The binder covers a patch of ribosomal protein uL22 from Myxococcia formed by two helices and the loop that follows the second. The helices offer a mix of hydrophobic and polar side chains, and the loop carries both acidic and basic ones. Each binding outcome here, like each structure, comes from computation rather than measurement.

The target sequence is: MAQAVLRQFRESPRRLRVVAGMIRGKSVASALTILKLQQRKAAVVLTKVLNSAVANATENEKADADKLFVTRVCVDGGTVQRRFMPRAQGRANRLNRRTAHITVVVDLPEE

The starting nanobody is: QVQLQESGGGLVQAGGSLRLSCAASGNISNSIMMGWYRQAPGKEREFVAAIYWLDFIRYADSVKGRFTISRDNAKNTVYLQMNSLKPEDTAVYYCASSAGSYWGQGTQVTVSS

Structure prediction before any mutation:
């Protein structure tokens, strides 16, 4: 089992979760092929995180990359909603600049 | 199954260069990882460099800036260009593939001071 984490990526968790769903449970080869076919910023970053997880597995755990599967893709919200500033007496402004934490885990099949 | 054969090792003076080659008997474009490891006498085998699918490349910290990995899919060959060699680089260098092949037989690199 190996993983990679990217914190505070400037993209909404919702958009990332759409692409994450396409690769969850796939072999690494299938996942990379799926990501290559997407032309979204979310696919580019997931490719980078997936490749990093694969590299950790092969370099540190000496796993055969051709046998790895994407066992987990977690996309968590990365930012607390920003406070309204600088007008303390003014109308509340909600700044919904979302970031995400991305975790990709790869492992050999359990069966 | 992919068979791997390393070549290009030898004796070189410190500061010199060598280019290692790893010829594969199968189609390496299907391999998610091709890379190089090395083992000095009395030490554990350590990672040197790898090239992953979509040209994602990793290097060990000890070789960054001095070594360059590349591949030629038409020749089914992975290269390791080693520049600014140091005596600490002396080892048997092994090619590895994620296509189910184990290590190649290795090629000796000796860097004299």
């Amino acid at each position: 089992m190996a993983q990679a984490v990217l914190r505070q990526f400037r993209e909404s968790p919702r958009r990332l979760r759409v692409v994450a769903g396409m690769i969850r449970g796939k072999s690494v080869a299938s996942a990379l092929t799926i990501l290559k076919l997407q032309q979204r910023k979310a696919a580019v970053v997931l490719t980078k995180v997936l490749n990093s997880a694969v590299a950790n597995a092969t370099e540190n755990e000496k796993a055969d990359a051709d046998k790895l599967f994407v066992t987990r893709v977690c996309v968590d919200g990365g930012t607390v909603q920003r406070r309204f500033m600088p007008r303390a007496q003014g109308r509340a402004n909600r700044l919904n600049r979302r970031t995400a934490h991305i975790t990709v885990v790869v492992d050999l099949p359990e069966e | 199954q992919v068979q791997l054969q390393e070549s290009g090792g030898g004796l070189v003076q410190a500061g010199g260069s060598l280019r290692l080659s790893c010829a594969a008997s199968g189609n390496i474009s299907n391999s998610i990882m091709m890379g190089w490891y090395r083992q000095a006498p009395g030490k554990e085998r350590e990672f040197v460099a790898a090239i992953y699918w979509l040209d994602f490349i990793r290097y060990a910290d000890s070789v960054k800036g001095r070594f360059t990995i590349s591949r030629d899919n038409a020749k089914n060959t992975v290269y390791l260009q080693m520049n600014s060699l140091k005596p600490e680089d002396t080892a048997v260098y092994y090619c590895a593939s994620s296509a189910g092949s184990y290590w190649g037989q290795g090629t000796q690199v000796t860097v004299s001071s």

Numbering runs sequentially along each chain, without an antibody scheme. Each mutant is built on the current lead and compared with it.

## Positions 56 and 99

What does Phe56Leu+Ala99Phe do to the starting design? Phe56, in CDR2, rests against the target's Asn51 and Ser52, while Ala99, in CDR3, grazes its Asp64. Predicted affinity falls sharply, and the mutant has no reliable placement. Losing one ring or crowding in another could be responsible.

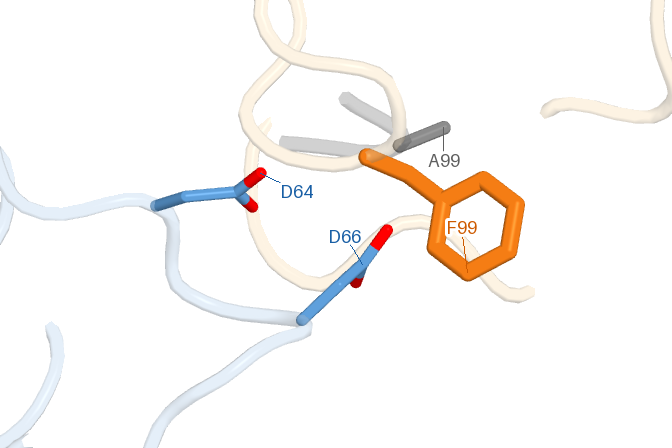
Ala99Phe is superimposed near Asp64 and Asp66, with the old side chain gray, the new one orange and target residues blue. Dashes in these pictures mark polar contacts in a single prediction; the text goes by what most predictions agree on, which may be fewer bonds.

## Positions 30 and 52

How does Asn30Tyr+Tyr52Asn fare? Asn30, in CDR1, brushes the target's Asp66; Tyr52, in CDR2, lies against its Val54, Ala55 and Thr58 and hydrogen-bonds to Thr58 and Glu59. The pair is predicted to be strongly deleterious. The binding mode becomes uncertain, perhaps because asparagine is too short to replace tyrosine, though either mutation may contribute.

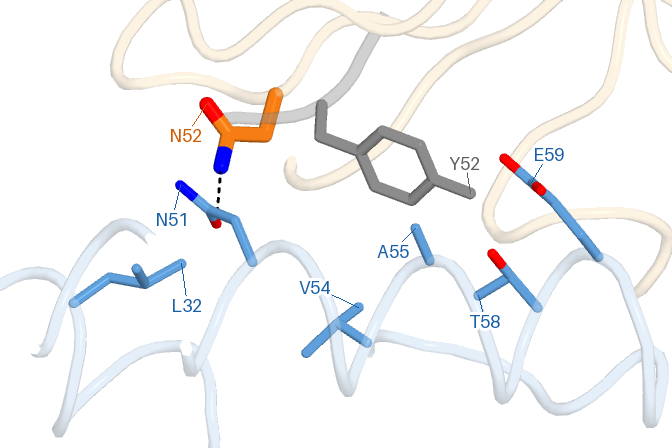
Tyr52Asn is shown with the target's Val54, Ala55, Thr58 and Glu59.

## Arginine at 52

What about Tyr52Arg alone, putting a positive charge where the hydroxyl meets the target's Glu59? Predicted affinity drops steeply, leaving no dependable pose. A flexible, charged chain probably cannot reproduce a flat ring that both covers the helix and positions a hydrogen-bonding group.

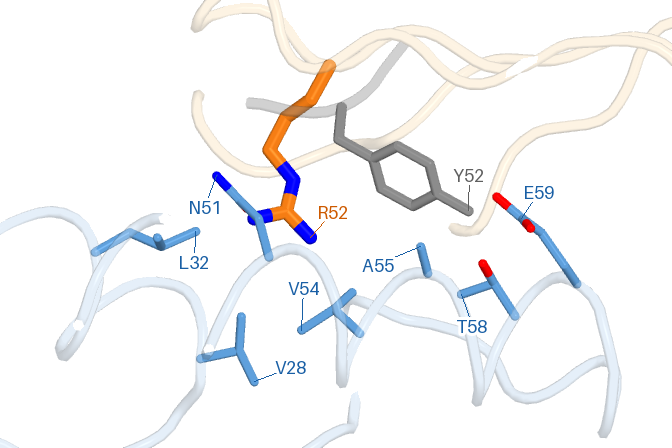
Tyr52Arg is superimposed beside the target's Val54, Ala55, Thr58 and Glu59.

## Isoleucine at 58

Can Arg58Ile serve in CDR2? The arginine touches the target's Ala55, hydrogen-bonds to Asn56 and forms a salt bridge with Glu59. Predicted affinity decreases greatly, and the complex cannot be modelled with confidence. Isoleucine lacks both reach and charge, which suggests that the polar contacts matter.

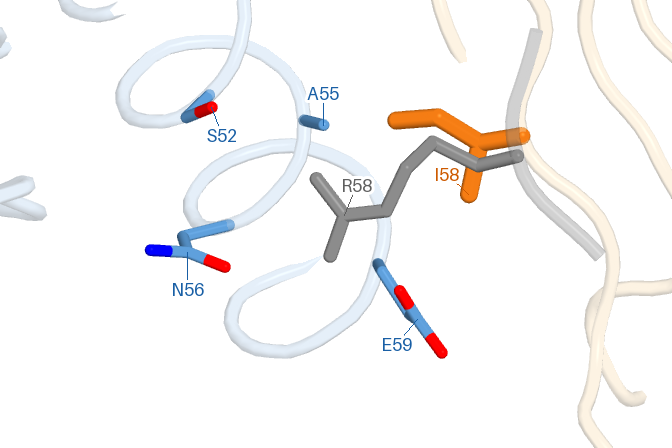
Arg58Ile appears with the target's Ala55, Asn56 and Glu59.

## Valine at 32

What difference does one carbon make in Ile32Val? This CDR1 isoleucine nestles against the target's Val28, Ala29 and Ala65, and its backbone hydrogen-bonds to Asp66. Predicted affinity falls. Valine keeps everything except the contact with Val28, so it probably underfills this hydrophobic spot.

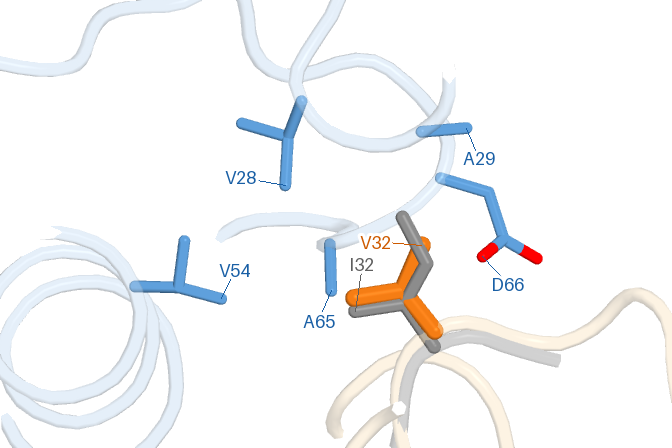
Ile32Val is drawn among the target's Val28, Ala29, Ala65 and Asp66.

## Glycine at 98

What follows from Ser98Gly, which removes a CDR3 side chain hydrogen-bonded to the target's Asp66? Predicted affinity rises, and this mutant becomes the current lead. Gly98 lightly touches the target's Ala63, Asp64 and Ala65, and the binder's Ala99 now meets its Lys62. Glycine may let CDR3 settle against the loop in a way worth more than the lost bond.

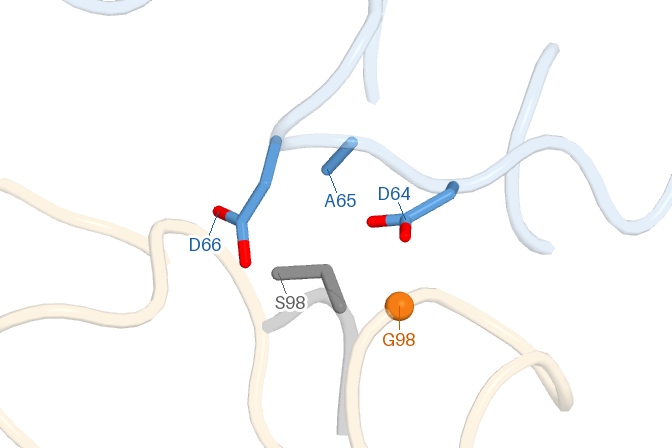
Ser98Gly is seen beside the target's Asp64, Ala65 and Asp66.

## Positions 54 and 56

How do the larger side chains of Leu54Phe+Phe56Trp fare in CDR2? Leu54 leans on the target's Lys36, and Phe56 on its Asn51 and Ser52. The pair is predicted to be beneficial, and both mutations join the current lead. Phe54 stays on Lys36, while Trp56 covers Asn51 and Ala55; the binder's Arg58 loses its hydrogen bond to the target's Asn56. Broader rings plausibly bury more helix surface, but neither can be credited alone.

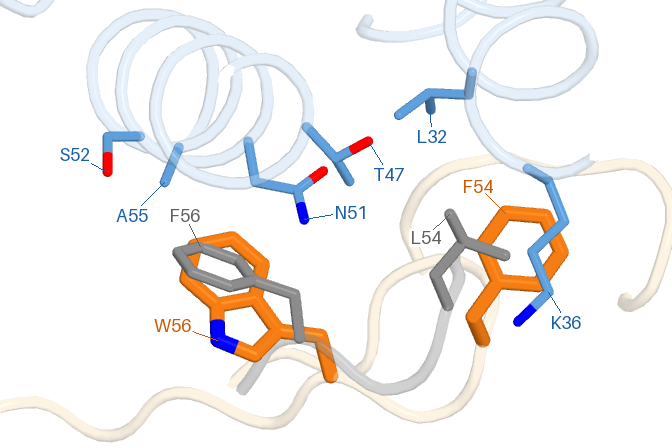
Leu54Phe and Phe56Trp are shown with the target's Lys36, Asn51, Ser52 and Ala55.

## Positions 52 and 97

What happens with Tyr52Lys+Ser97Thr? Tyr52 still covers the target's Val54 and Ala55 and bonds to Thr58 and Glu59, whereas Ser97 only skims Asp64. There is a large decrease in predicted affinity, with no trustworthy pose. Thr97 may play a part, but the result fits the other replacements of Tyr52, all of which remove its ring.

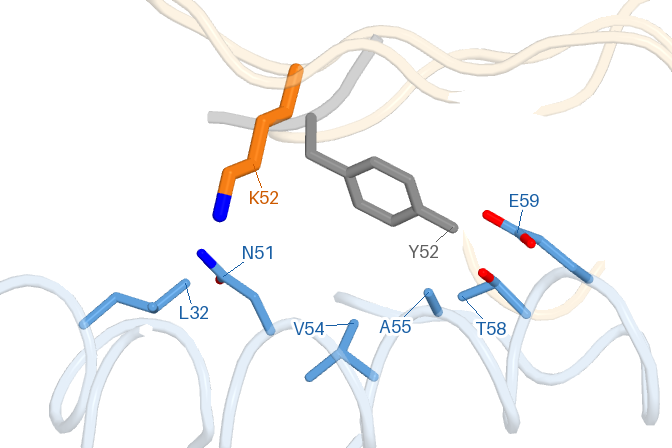
Tyr52Lys is superimposed near the target's Val54, Ala55, Thr58 and Glu59.

## Positions 32 and 101

And Ile32Gln+Ser101Thr? Ile32 sits among the target's Val28, Ala29 and Ala65, while Ser101, in CDR3, touches Asp64 and hydrogen-bonds to it and to Lys67. Predicted affinity falls a long way, and the binder's placement is unresolved. A polar amide probably suits the hydrophobic spot poorly, and threonine's methyl group might also crowd the loop.

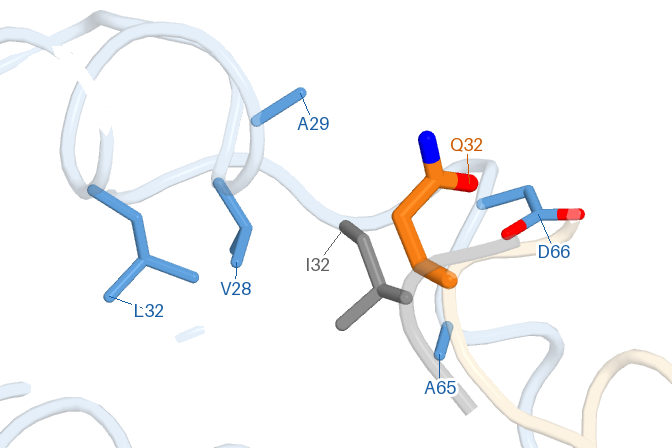
Ile32Gln is drawn with the target's Val28, Ala29, Ala65 and Asp66.

## Positions 53 and 101

Where does Trp53Tyr+Ser101Lys take the design? Trp53, in CDR2, lies over the target's Ala29 and Leu32, and Ser101 bonds to its Asp64 and Lys67. This combination is predicted to be highly deleterious. Tyr53 keeps both contacts and the binder's Phe54 gains the target's Leu32 and Thr33, but Lys101 lands near the target's Lys67, and framework Arg45 loses a backbone hydrogen bond to Lys62. Charge repulsion is a likely cost, though the smaller ring could be another.

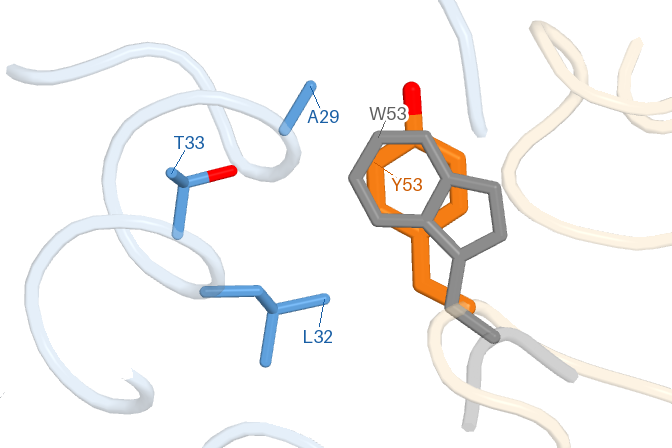
Trp53Tyr appears beside the target's Ala29, Leu32 and Thr33.

## Positions 32 and 98

What comes of Ile32Asp+Gly98Ala? Ile32 occupies its hydrophobic niche, and Gly98 brushes the target's Asp64, Ala65 and Asp66. Predicted affinity plunges, and no convincing complex emerges. Aspartate would put a negative charge among nonpolar groups and near Asp66, while alanine may hinder CDR3's approach.

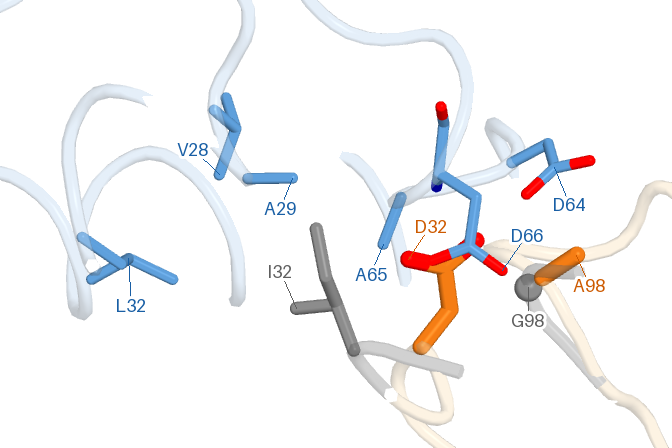
Ile32Asp and Gly98Ala are superimposed near the target's Val28, Ala29 and Asp64 to Asp66.

## Positions 58 and 101

How does the interface respond to Arg58Tyr+Ser101Asp? Arg58 touches the target's Ala55 and pairs with Glu59; Ser101 bonds to its Asp64 and Lys67. Predicted affinity decreases markedly, and the pose is again in doubt. Tyrosine, like isoleucine, cannot form the salt bridge, and Asp101 may additionally repel Asp64.

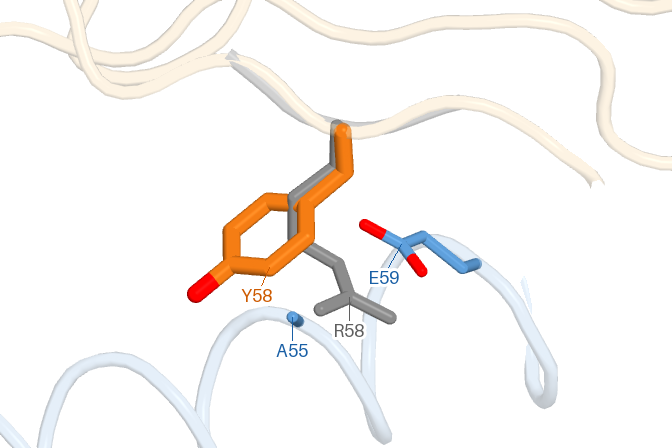
Arg58Tyr is superimposed beside the target's Ala55 and Glu59.

## Positions 99 and 101

What does Ala99Gly+Ser101Gly bring? Ala99 now only grazes the target's Asp64, but Ser101 has its hydrogen bonds to Asp64 and Lys67. Predicted affinity increases, and the current lead takes on both glycines. Gly99 skims the target's Thr58, Lys62 and Ala63, and Gly101 its Asp64. Such light contacts do not explain the gain, but in this design Gly98 forms a backbone-to-backbone hydrogen bond with the target's Ala65, hinting at a better main-chain fit.

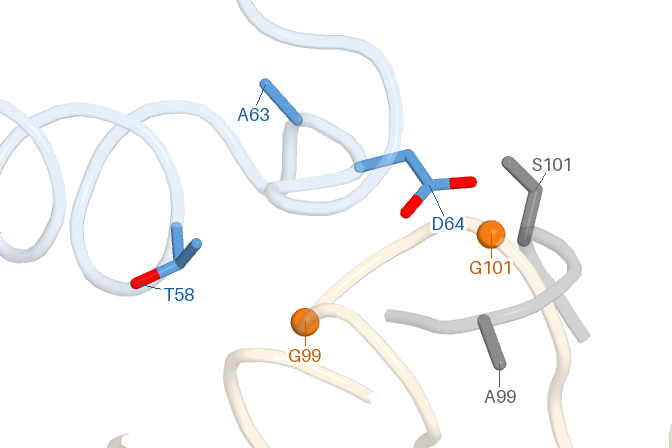
Ala99Gly and Ser101Gly are shown in superimposed binders near the target's Thr58, Ala63 and Asp64.

## Alanines at 98 and 101

What do two methyl groups change in Gly98Ala+Gly101Ala? Gly98 has its backbone bond to the target's Ala65, and Gly101 just reaches Asp64. A steep fall in predicted affinity follows. Ala98 presses against Asp64 and Asp66 without that bond, and Ala101 makes no lasting contact. The methyl groups may hold the two backbones apart.

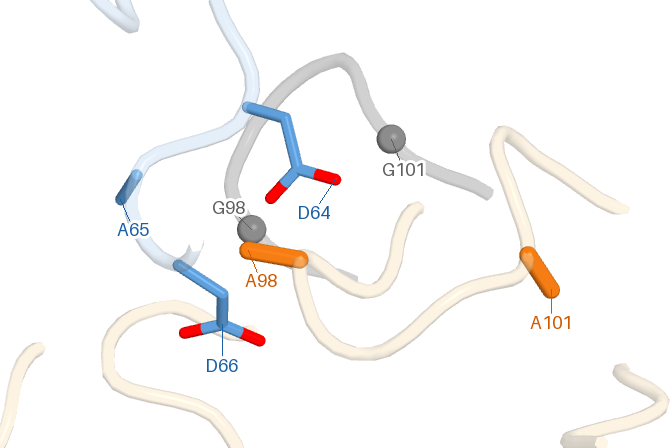
Gly98Ala and Gly101Ala are drawn with the target's Asp64, Ala65 and Asp66.

## Serines at 98 and 101

What if Gly98Ser+Gly101Ser places hydroxyls on those same glycines beside the target's Ala65 and Asp64? Predicted affinity falls, though less than with alanines. Ser98 keeps the backbone bond and hydrogen-bonds to Asp64 and Asp66, and Ser101 bonds to Asp64, but the binder's Ser31 loses its bond to Asp66. The new bonds may only partly repay the cost of having side chains here.

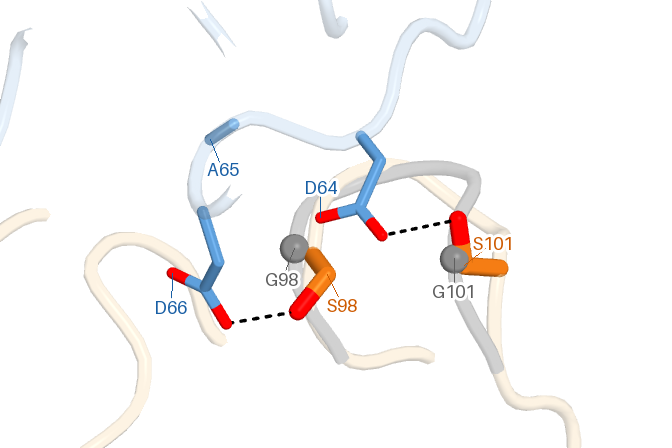
Gly98Ser and Gly101Ser appear with the target's Asp64, Ala65 and Asp66.

## Tyrosine at 99

How does Gly99Tyr fare, where glycine lightly touches the target's Thr58, Lys62 and Ala63? It is predicted to be deleterious. Tyr99 lies against Asp66 instead, making a backbone hydrogen bond to it. The change of partners suggests that the ring shifts CDR3 from its preferred arrangement.

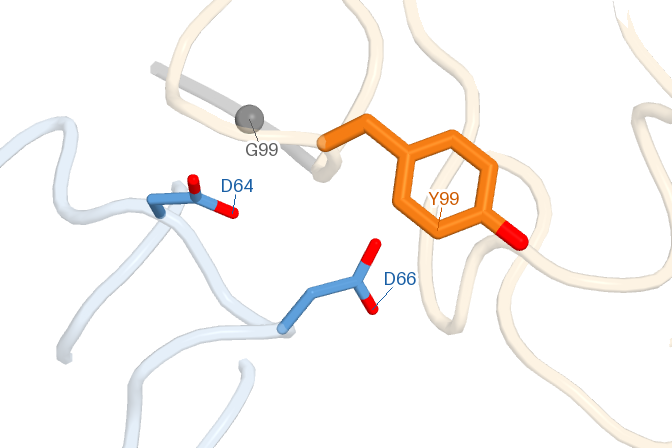
Gly99Tyr is shown in superimposed binders near the target's Asp64 and Asp66.

The best design overall carries Leu54Phe+Phe56Trp+Ser98Gly+Ala99Gly+Ser101Gly. Its interface is confidently modelled, and its predicted affinity is far above the starting design's.

Its sequence is: QVQLQESGGGLVQAGGSLRLSCAASGNISNSIMMGWYRQAPGKEREFVAAIYWFDWIRYADSVKGRFTISRDNAKNTVYLQMNSLKPEDTAVYYCASGGGGYWGQGTQVTVSS

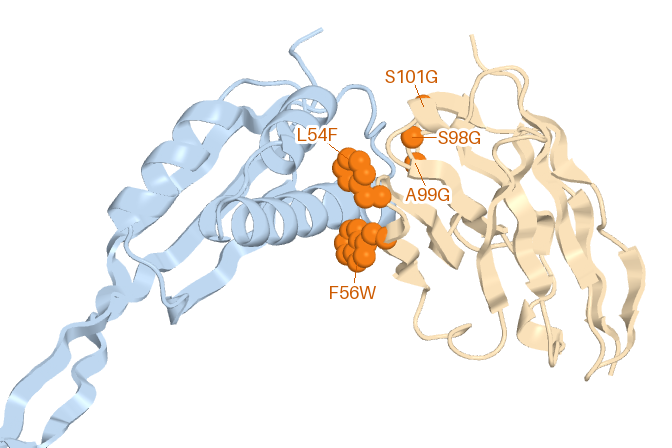
The whole final complex shows the target in pale blue, the binder in pale orange and side chains that differ from the start as orange spheres.

What, then, does this target want? On the helices, the predictions favor hydrophobic and aromatic cover: the binder's Ile32 against the target's Val28 and Ala29, Trp53 over Ala29 and Leu32, and the jointly tested Phe54 and Trp56 on Lys36 and on Asn51 and Ala55. They favor keeping Tyr52, with its ring on Val54 and Ala55 and its hydrogen bonds to Thr58 and Glu59, and Arg58 for its salt bridge to Glu59. Framework Tyr37, Arg45 and Phe47 add contacts around the target's Thr58, Glu59 and Lys62, but are never varied.

At the target's loop, the predictions favor glycines at binder positions 98, 99 and 101, with a backbone bond to Ala65, even at the expense of side-chain hydrogen bonds. They argue against shrinking Ile32 or making it polar, replacing Tyr52, removing the charge at 58, and adding bulk or charge at those CDR3 positions.